The target was molybdenum cofactor cytidylyltransferase from Bacillota, possibly a single domain of it.

Target sequence: MITGIIMASGFSKRMGKDKLLMEIDGVKMLERVIRSCTQSILDRVILVYRKEEVRRIGEKYDIQTIYNPNAHLGQSESMKLGIRASLDSQAYMFLVGDQPFINSKLINRLIEEYKKGEYSIIIPCYNGRNGTPTIFSSRHRDELLKVEGDKGGRDIIKANIASVKKVYIEDERIGFDLDVLEDFTKQLF

Starting minibinder: MEKEYDYTLLVLFLDEENEIQSINEYLFDTEEELKEKMREVAKEYSDSKFVVIGLDKKGSPGYVVVNGKAMVYNKEKKEYEELKD

Structure prediction before any mutation:
Amino acid sequence: MITGIIMASGFSKRMGKDKLLMEIDGVKMLERVIRSCTQSILDRVILVYRKEEVRRIGEKYDIQTIYNPNAHLGQSESMKLGIRASLDSQAYMFLVGDQPFINSKLINRLIEEYKKGEYSIIIPCYNGRNGTPTIFSSRHRDELLKVEGDKGGRDIIKANIASVKKVYIEDERIGFDLDVLEDFTKQLF
Amino acid sequence: MEKEYDYTLLVLFLDEENEIQSINEYLFDTEEELKEKMREVAKEYSDSKFVVIGLDKKGSPGYVVVNGKAMVYNKEKKEYEELKD
Repeated sequence: MITGIIMASGFSKRMGKDKLLMEIDGVKMLERVIRSCTQSILDRVILVYRKEEVRRIGEKYDIQTIYNPNAHLGQSESMKLGIRASLDSQAYMFLVGDQPFINSKLINRLIEEYKKGEYSIIIPCYNGRNGTPTIFSSRHRDELLKVEGDKGGRDIIKANIASVKKVYIEDERIGFDLDVLEDFTKQLF
Repeated sequence: MEKEYDYTLLVLFLDEENEIQSINEYLFDTEEELKEKMREVAKEYSDSKFVVIGLDKKGSPGYVVVNGKAMVYNKEKKEYEELKD
């Protein structure tokens, strides 16, 4: 069993707008991520939320939603909540809600690489940069439950390099998030 | 079934503070199709504040529209220049 954990409880203070609710072709950014997960070979999908609007988006799909009362303590709280709700999983995929160009084909490719059984951590690599979604075997569960702040799984990846498989993604557009697009616009003004 | 496309055009609609409000996404097989859509967008949304970014699979922004003027990135000069027909 591989569980996808969508970490959608983060704070956005830029202009007071919640970027997860911004729309691409009339579809909320978070909803594109949820659809990609539900159309994939993931066995279960968990949405970790803070705002009621985020929960209502998740209710439109056959997924579990979990409230994060401690979102102010960093992204690690979302990771741990998702893990604690899925202790029966053999692996976890962690996704962020602001990568609207990921798709089920990418998710499936990462899962199939994990299922080869040669590596306990799978990460996509976009133009030489490690990115998300990331897969961790449940053998890393105790380490993941100790992560604090906004570091996510980075320190665990660093400590377990021999167990990491980088999947090189030729279509670099898939790895874009809203921050990348905002950087483009700022360079033009 | 998702078809793979070689080109993406993103139309980024901006508010008064240059923050992205919404995005339209277009997918094309060819650069010529992307260029034609850029010209249509520049005309169609002339009353809106927007940025258009044309991307290939490398995620490189080869095309930009600012203030209704289409620009293409010249990699040898490392600068944007006006898109010619």

All structures and binding effects described here were computed, not measured.

The first candidate carried I23→L/E25→D. Binder I23 lay against target M22 and I24 and paired its backbone with target E23 and D25. Binder E25 formed a salt bridge with target R32 and a backbone hydrogen bond to target D25, whose negative charge lay close to its own. Predicted affinity fell. Both replacements preserved these interactions, leaving the decline without a clear cause, although binder I20 lost contact with target T185.

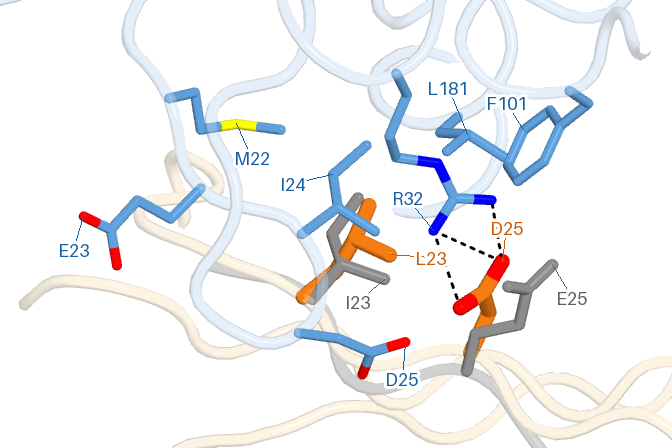
I23→L/E25→D near target M22, I24, D25 and R32, with old side chains in gray, new ones in orange and target residues in blue. These views use one predicted model apiece and draw its polar contacts as dashes; the text counts only contacts that most of the models share.

E17→K/E25→R reversed two binder charges, one without a steady partner and one bridged to target R32. This candidate came out behind the starting design in the prediction. R25 kept the backbone bond and reached target F101, but now placed a positive charge beside R32, probably turning attraction into repulsion.

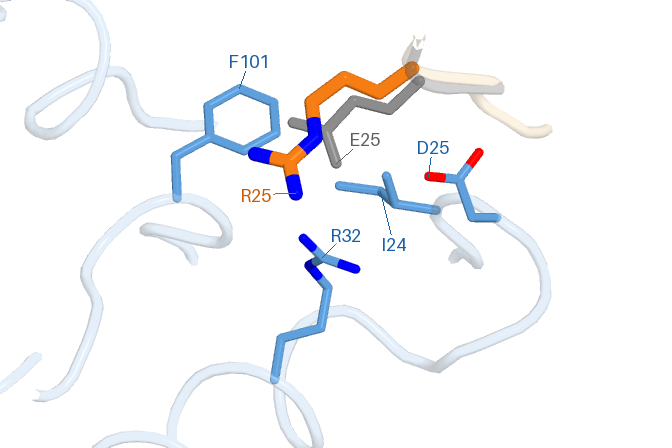
E25→R with target I24, D25, R32 and F101.

In F50→Y/P61→A, binder F50 had no lasting contact with the target, while P61 rested on target F184. Predicted affinity was essentially unchanged. Alanine still met F184, suggesting that this loop contact did not require the proline ring.

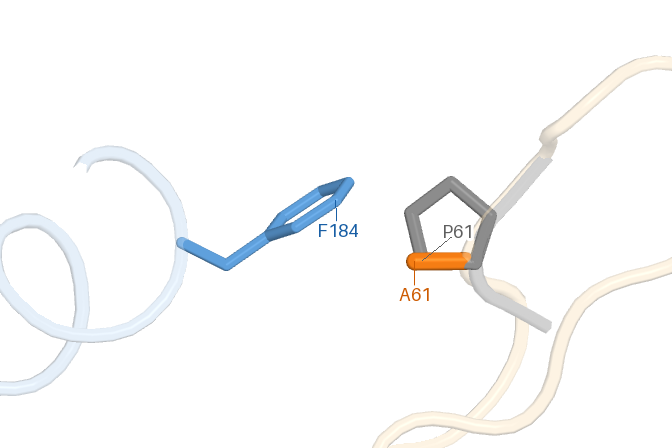
P61→A beside target F184.

Y5→Q/D6→W altered two neighbours of target R173: binder Y5 bonded to it through the backbone, and D6 grazed it. The pair was expected to hurt. Q5 lost the bond and only brushed target E170, and W6 found no stable partner. Contacts shifted elsewhere too, including the loss of binder L10 against target L181, so the binder may have sat less snugly.

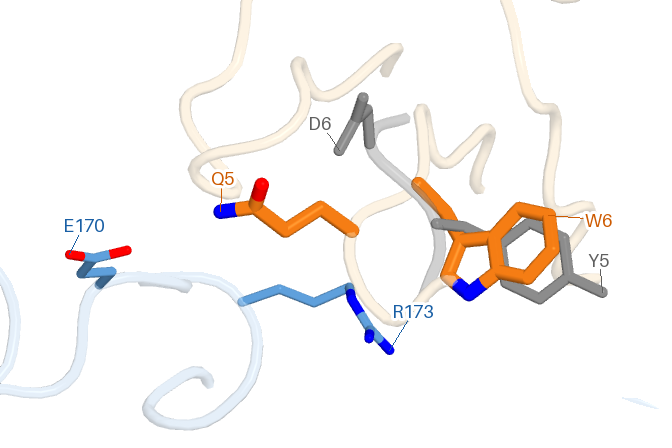
Y5→Q/D6→W with target E170 and R173.

D6→N/I23→Y changed the same lightly engaged aspartate and the isoleucine lying against target M22 and I24. Predicted affinity fell sharply, and the binder could not be placed reliably. Tyrosine may have been too bulky for a site where the two backbones paired, though its effect was not isolated.

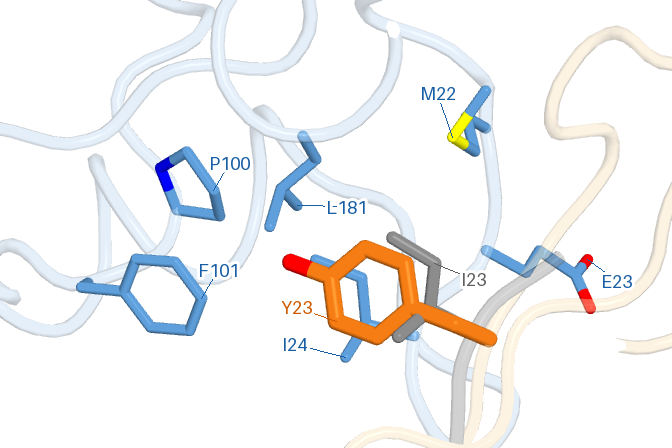
I23→Y among target M22, I24, P100, F101 and L181.

E2→D/K57→A involved two binder loops. E2 skimmed target N103, whereas K57 leaned on target D171 and shared a backbone hydrogen bond with E172. The candidate came out behind in the prediction. A57 held neither interaction, which suggested that the long lysine side chain had helped position the loop backbone.

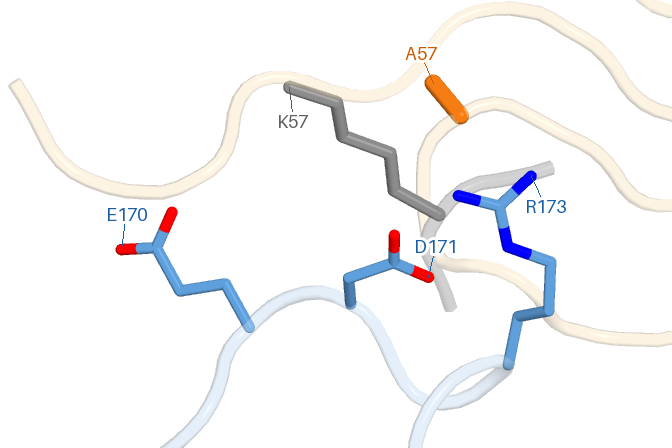
K57→A near target E170, D171 and R173.

D15→F/Q21→D replaced a binder loop residue with no steady contact and a strand residue at the edge of target M22. The prediction was level with the starting design. F15 settled against target M15 and G16, and binder E19 bonded to their backbones. These gains may have been cancelled by the separation of binder I20 from target T185 and of binder V51 from target L188.

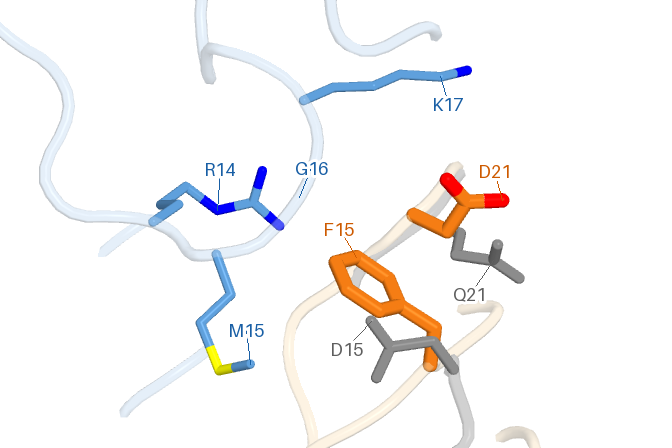
D15→F/Q21→D with target R14, M15, G16 and K17.

Q21→M/E25→R changed the glutamine bordering target M22 and the glutamate paired with target R32. Predicted affinity dropped. M21 remained peripheral, and R25 again met target F101 while facing the like charge of R32. The same result with a different companion mutation strengthened the case against arginine here.

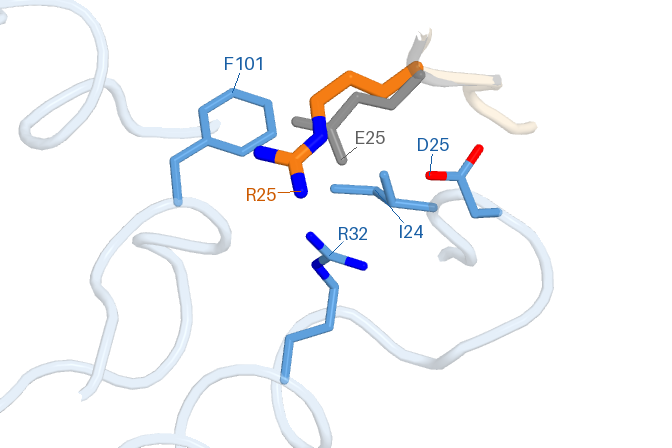
E25→R beside target D25, R32 and F101.

S22→F/I23→Y put aromatic rings at adjacent positions in the binder's second strand, where S22 had lightly met target M22 and E23, and I23 had nestled against M22 and I24. The mutations were expected to hurt badly, and no dependable binding geometry emerged. Both candidates containing Y23 had now behaved this way, consistent with crowding along the paired strand.

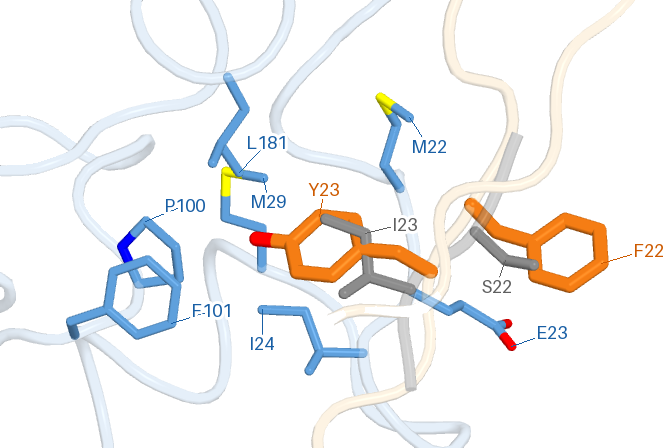
S22→F/I23→Y with target M22, E23, I24 and F101.

S22→V/D56→Y changed that serine along with a binder loop aspartate on the fringe of target R173. It came out far behind in the prediction, with the binder's position uncertain. The faint original contacts did not explain so large an effect.

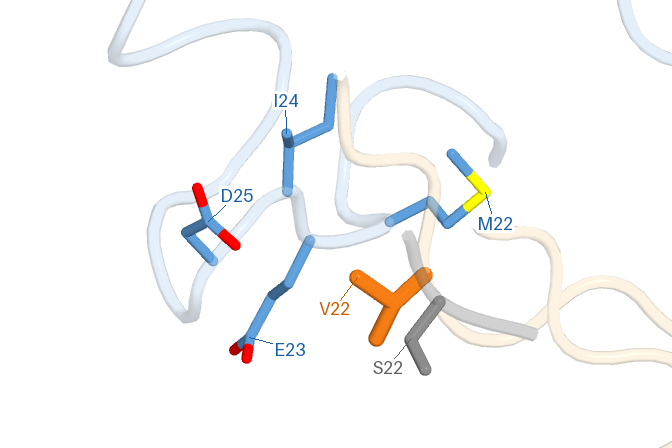
S22→V laid onto the earlier design's pose, near target M22, E23, I24 and D25.

In E19→F/G59→M, binder E19 had sat near the like charge of target E182, and G59 had been just within reach of target E172, R173, F176 and F184. Predicted affinity fell. F19 gained contact with target R14 and M15, and M59 with E172, R173 and F176, but binder I23 parted from target M22. The added bulk may have disturbed the existing fit or a loop shape that relied on glycine.

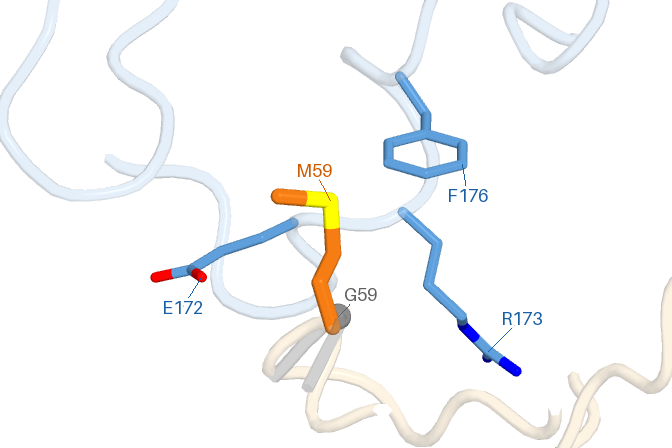
G59→M with target E172, R173 and F176.

T8→M/V66→K, still made on the starting design, replaced a threonine hydrogen-bonded to target R173 and a valine that grazed target L188. Predicted affinity rose, and this became the best design so far, with both mutations carried forward. M8 lay against target F101 and R173, and the backbone of binder L55 gained a bond to R173, while K66 only skirted target L188 and F189. Flexible, nonpolar methionine plausibly suited the aromatic ring and the arginine's hydrocarbon stem, but the credit could not be divided between the mutations.

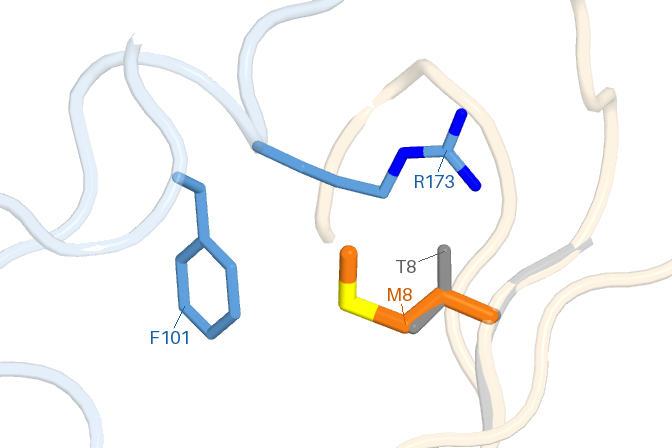
T8→M beside target F101 and R173.

L14→D/I20→M altered a leucine that now only brushed target T185 and an isoleucine seated among target M22, L181, E182 and T185. Against the best design so far, predicted affinity fell steeply, and the modelled complex was unreliable. A charge in place of a nonpolar strand residue, or the loss of isoleucine's branched shape, could have been responsible.

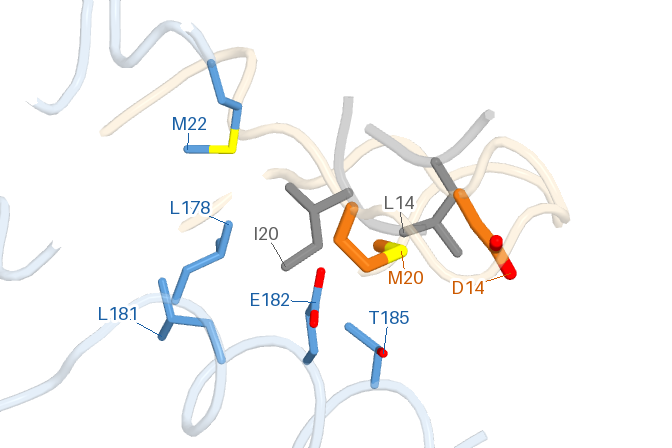
L14→D/I20→M laid onto the earlier design's pose, with target M22, L181, E182 and T185.

E25→T/V52→A changed the binder glutamate near target D25 and R32, plus a valine with no regular target contact. The candidate came out ahead in the prediction and became the best design so far, keeping both mutations. T25 retained the backbone bond to target D25, added a side-chain hydrogen bond to it, and fitted against D25 and F101. A52 stayed out of the interface, and binder M8 lost its contact with F101. Exchanging repulsion for a hydrogen bond probably outweighed the lost salt bridge, although A52 may have contributed indirectly.

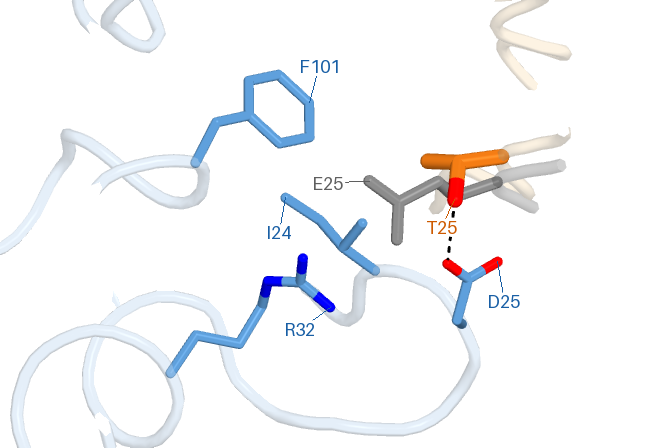
E25→T with target I24, D25, R32 and F101.

Y7→D/I53→K replaced a tyrosine marginally touching target R173 and an isoleucine resting on target F184 and L188. The pair was expected to hurt relative to the best design so far. K53 kept only F184, while binder P61 lost that same partner and binder L14 and N18 withdrew from target F189. A charged side chain seemed poorly matched to this hydrophobic stretch.

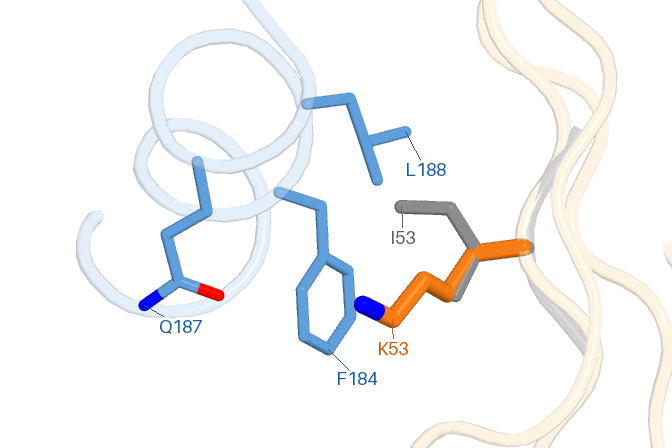
I53→K against target F184, Q187 and L188.

Y5→K/Y73→W exchanged two binder tyrosines, the first bonded through its backbone to target R173 and the second without a steady partner. Predicted affinity stayed about the same, and neither mutation was kept. W73 remained unengaged and K5 preserved the bond, suggesting that backbone placement mattered more at position 5 than the aromatic ring.

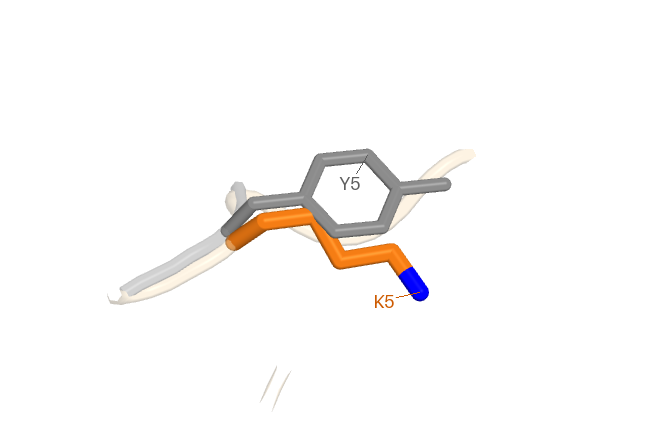
Y5→K, with no target residue close enough to be drawn.

The best design overall carried T8→M/E25→T/V52→A/V66→K. It came out far ahead of the start in the prediction, with a confidently modelled interface.

Final sequence: MEKEYDYMLLVLFLDEENEIQSINTYLFDTEEELKEKMREVAKEYSDSKFVAIGLDKKGSPGYVVKNGKAMVYNKEKKEYEELKD

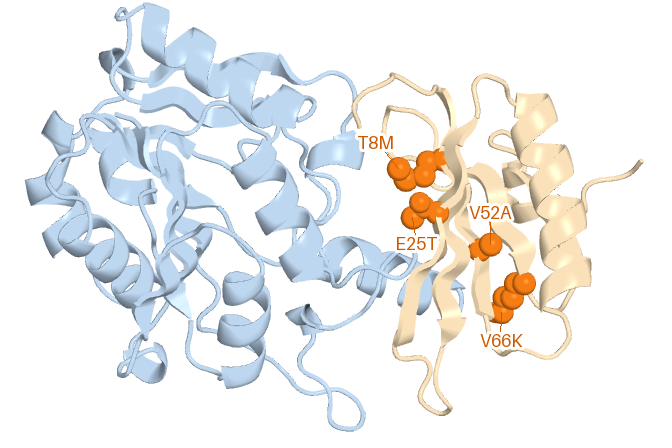
The final complex, with the target in pale blue, the binder in pale orange and the side chains that differ from the start as orange spheres.

The predictions favored a binder that paired its second strand with the backbone of target E23 and D25, with isoleucine at binder position 23 against target M22 and I24, and another at position 20 among target M22, L181, E182 and T185. At binder position 25, near both an acid and a base on the target, they favored small, neutral, hydrogen-bonding threonine over either charge. The target's C-terminal stretch around F184, L188 and F189 was best covered by nonpolar side chains, including binder L14, V51, I53, L55, P61 and V64, with binder K66 bonding to the backbone of L188. Target R173 was held by nonpolar contact from binder M8 and L55 and by backbone bonds from binder positions 5, 6 and 55, while the long side chain of binder K57 lay along target D171.

Since mutations came in pairs, the cautions remained inferences. The predictions disfavored aromatic bulk at binder position 23, arginine at 25, charge at 14 or 53, shortening K57, and replacing S22 with larger nonpolar residues. Extra contacts at the rim brought no predicted gain when established ones were lost along the way.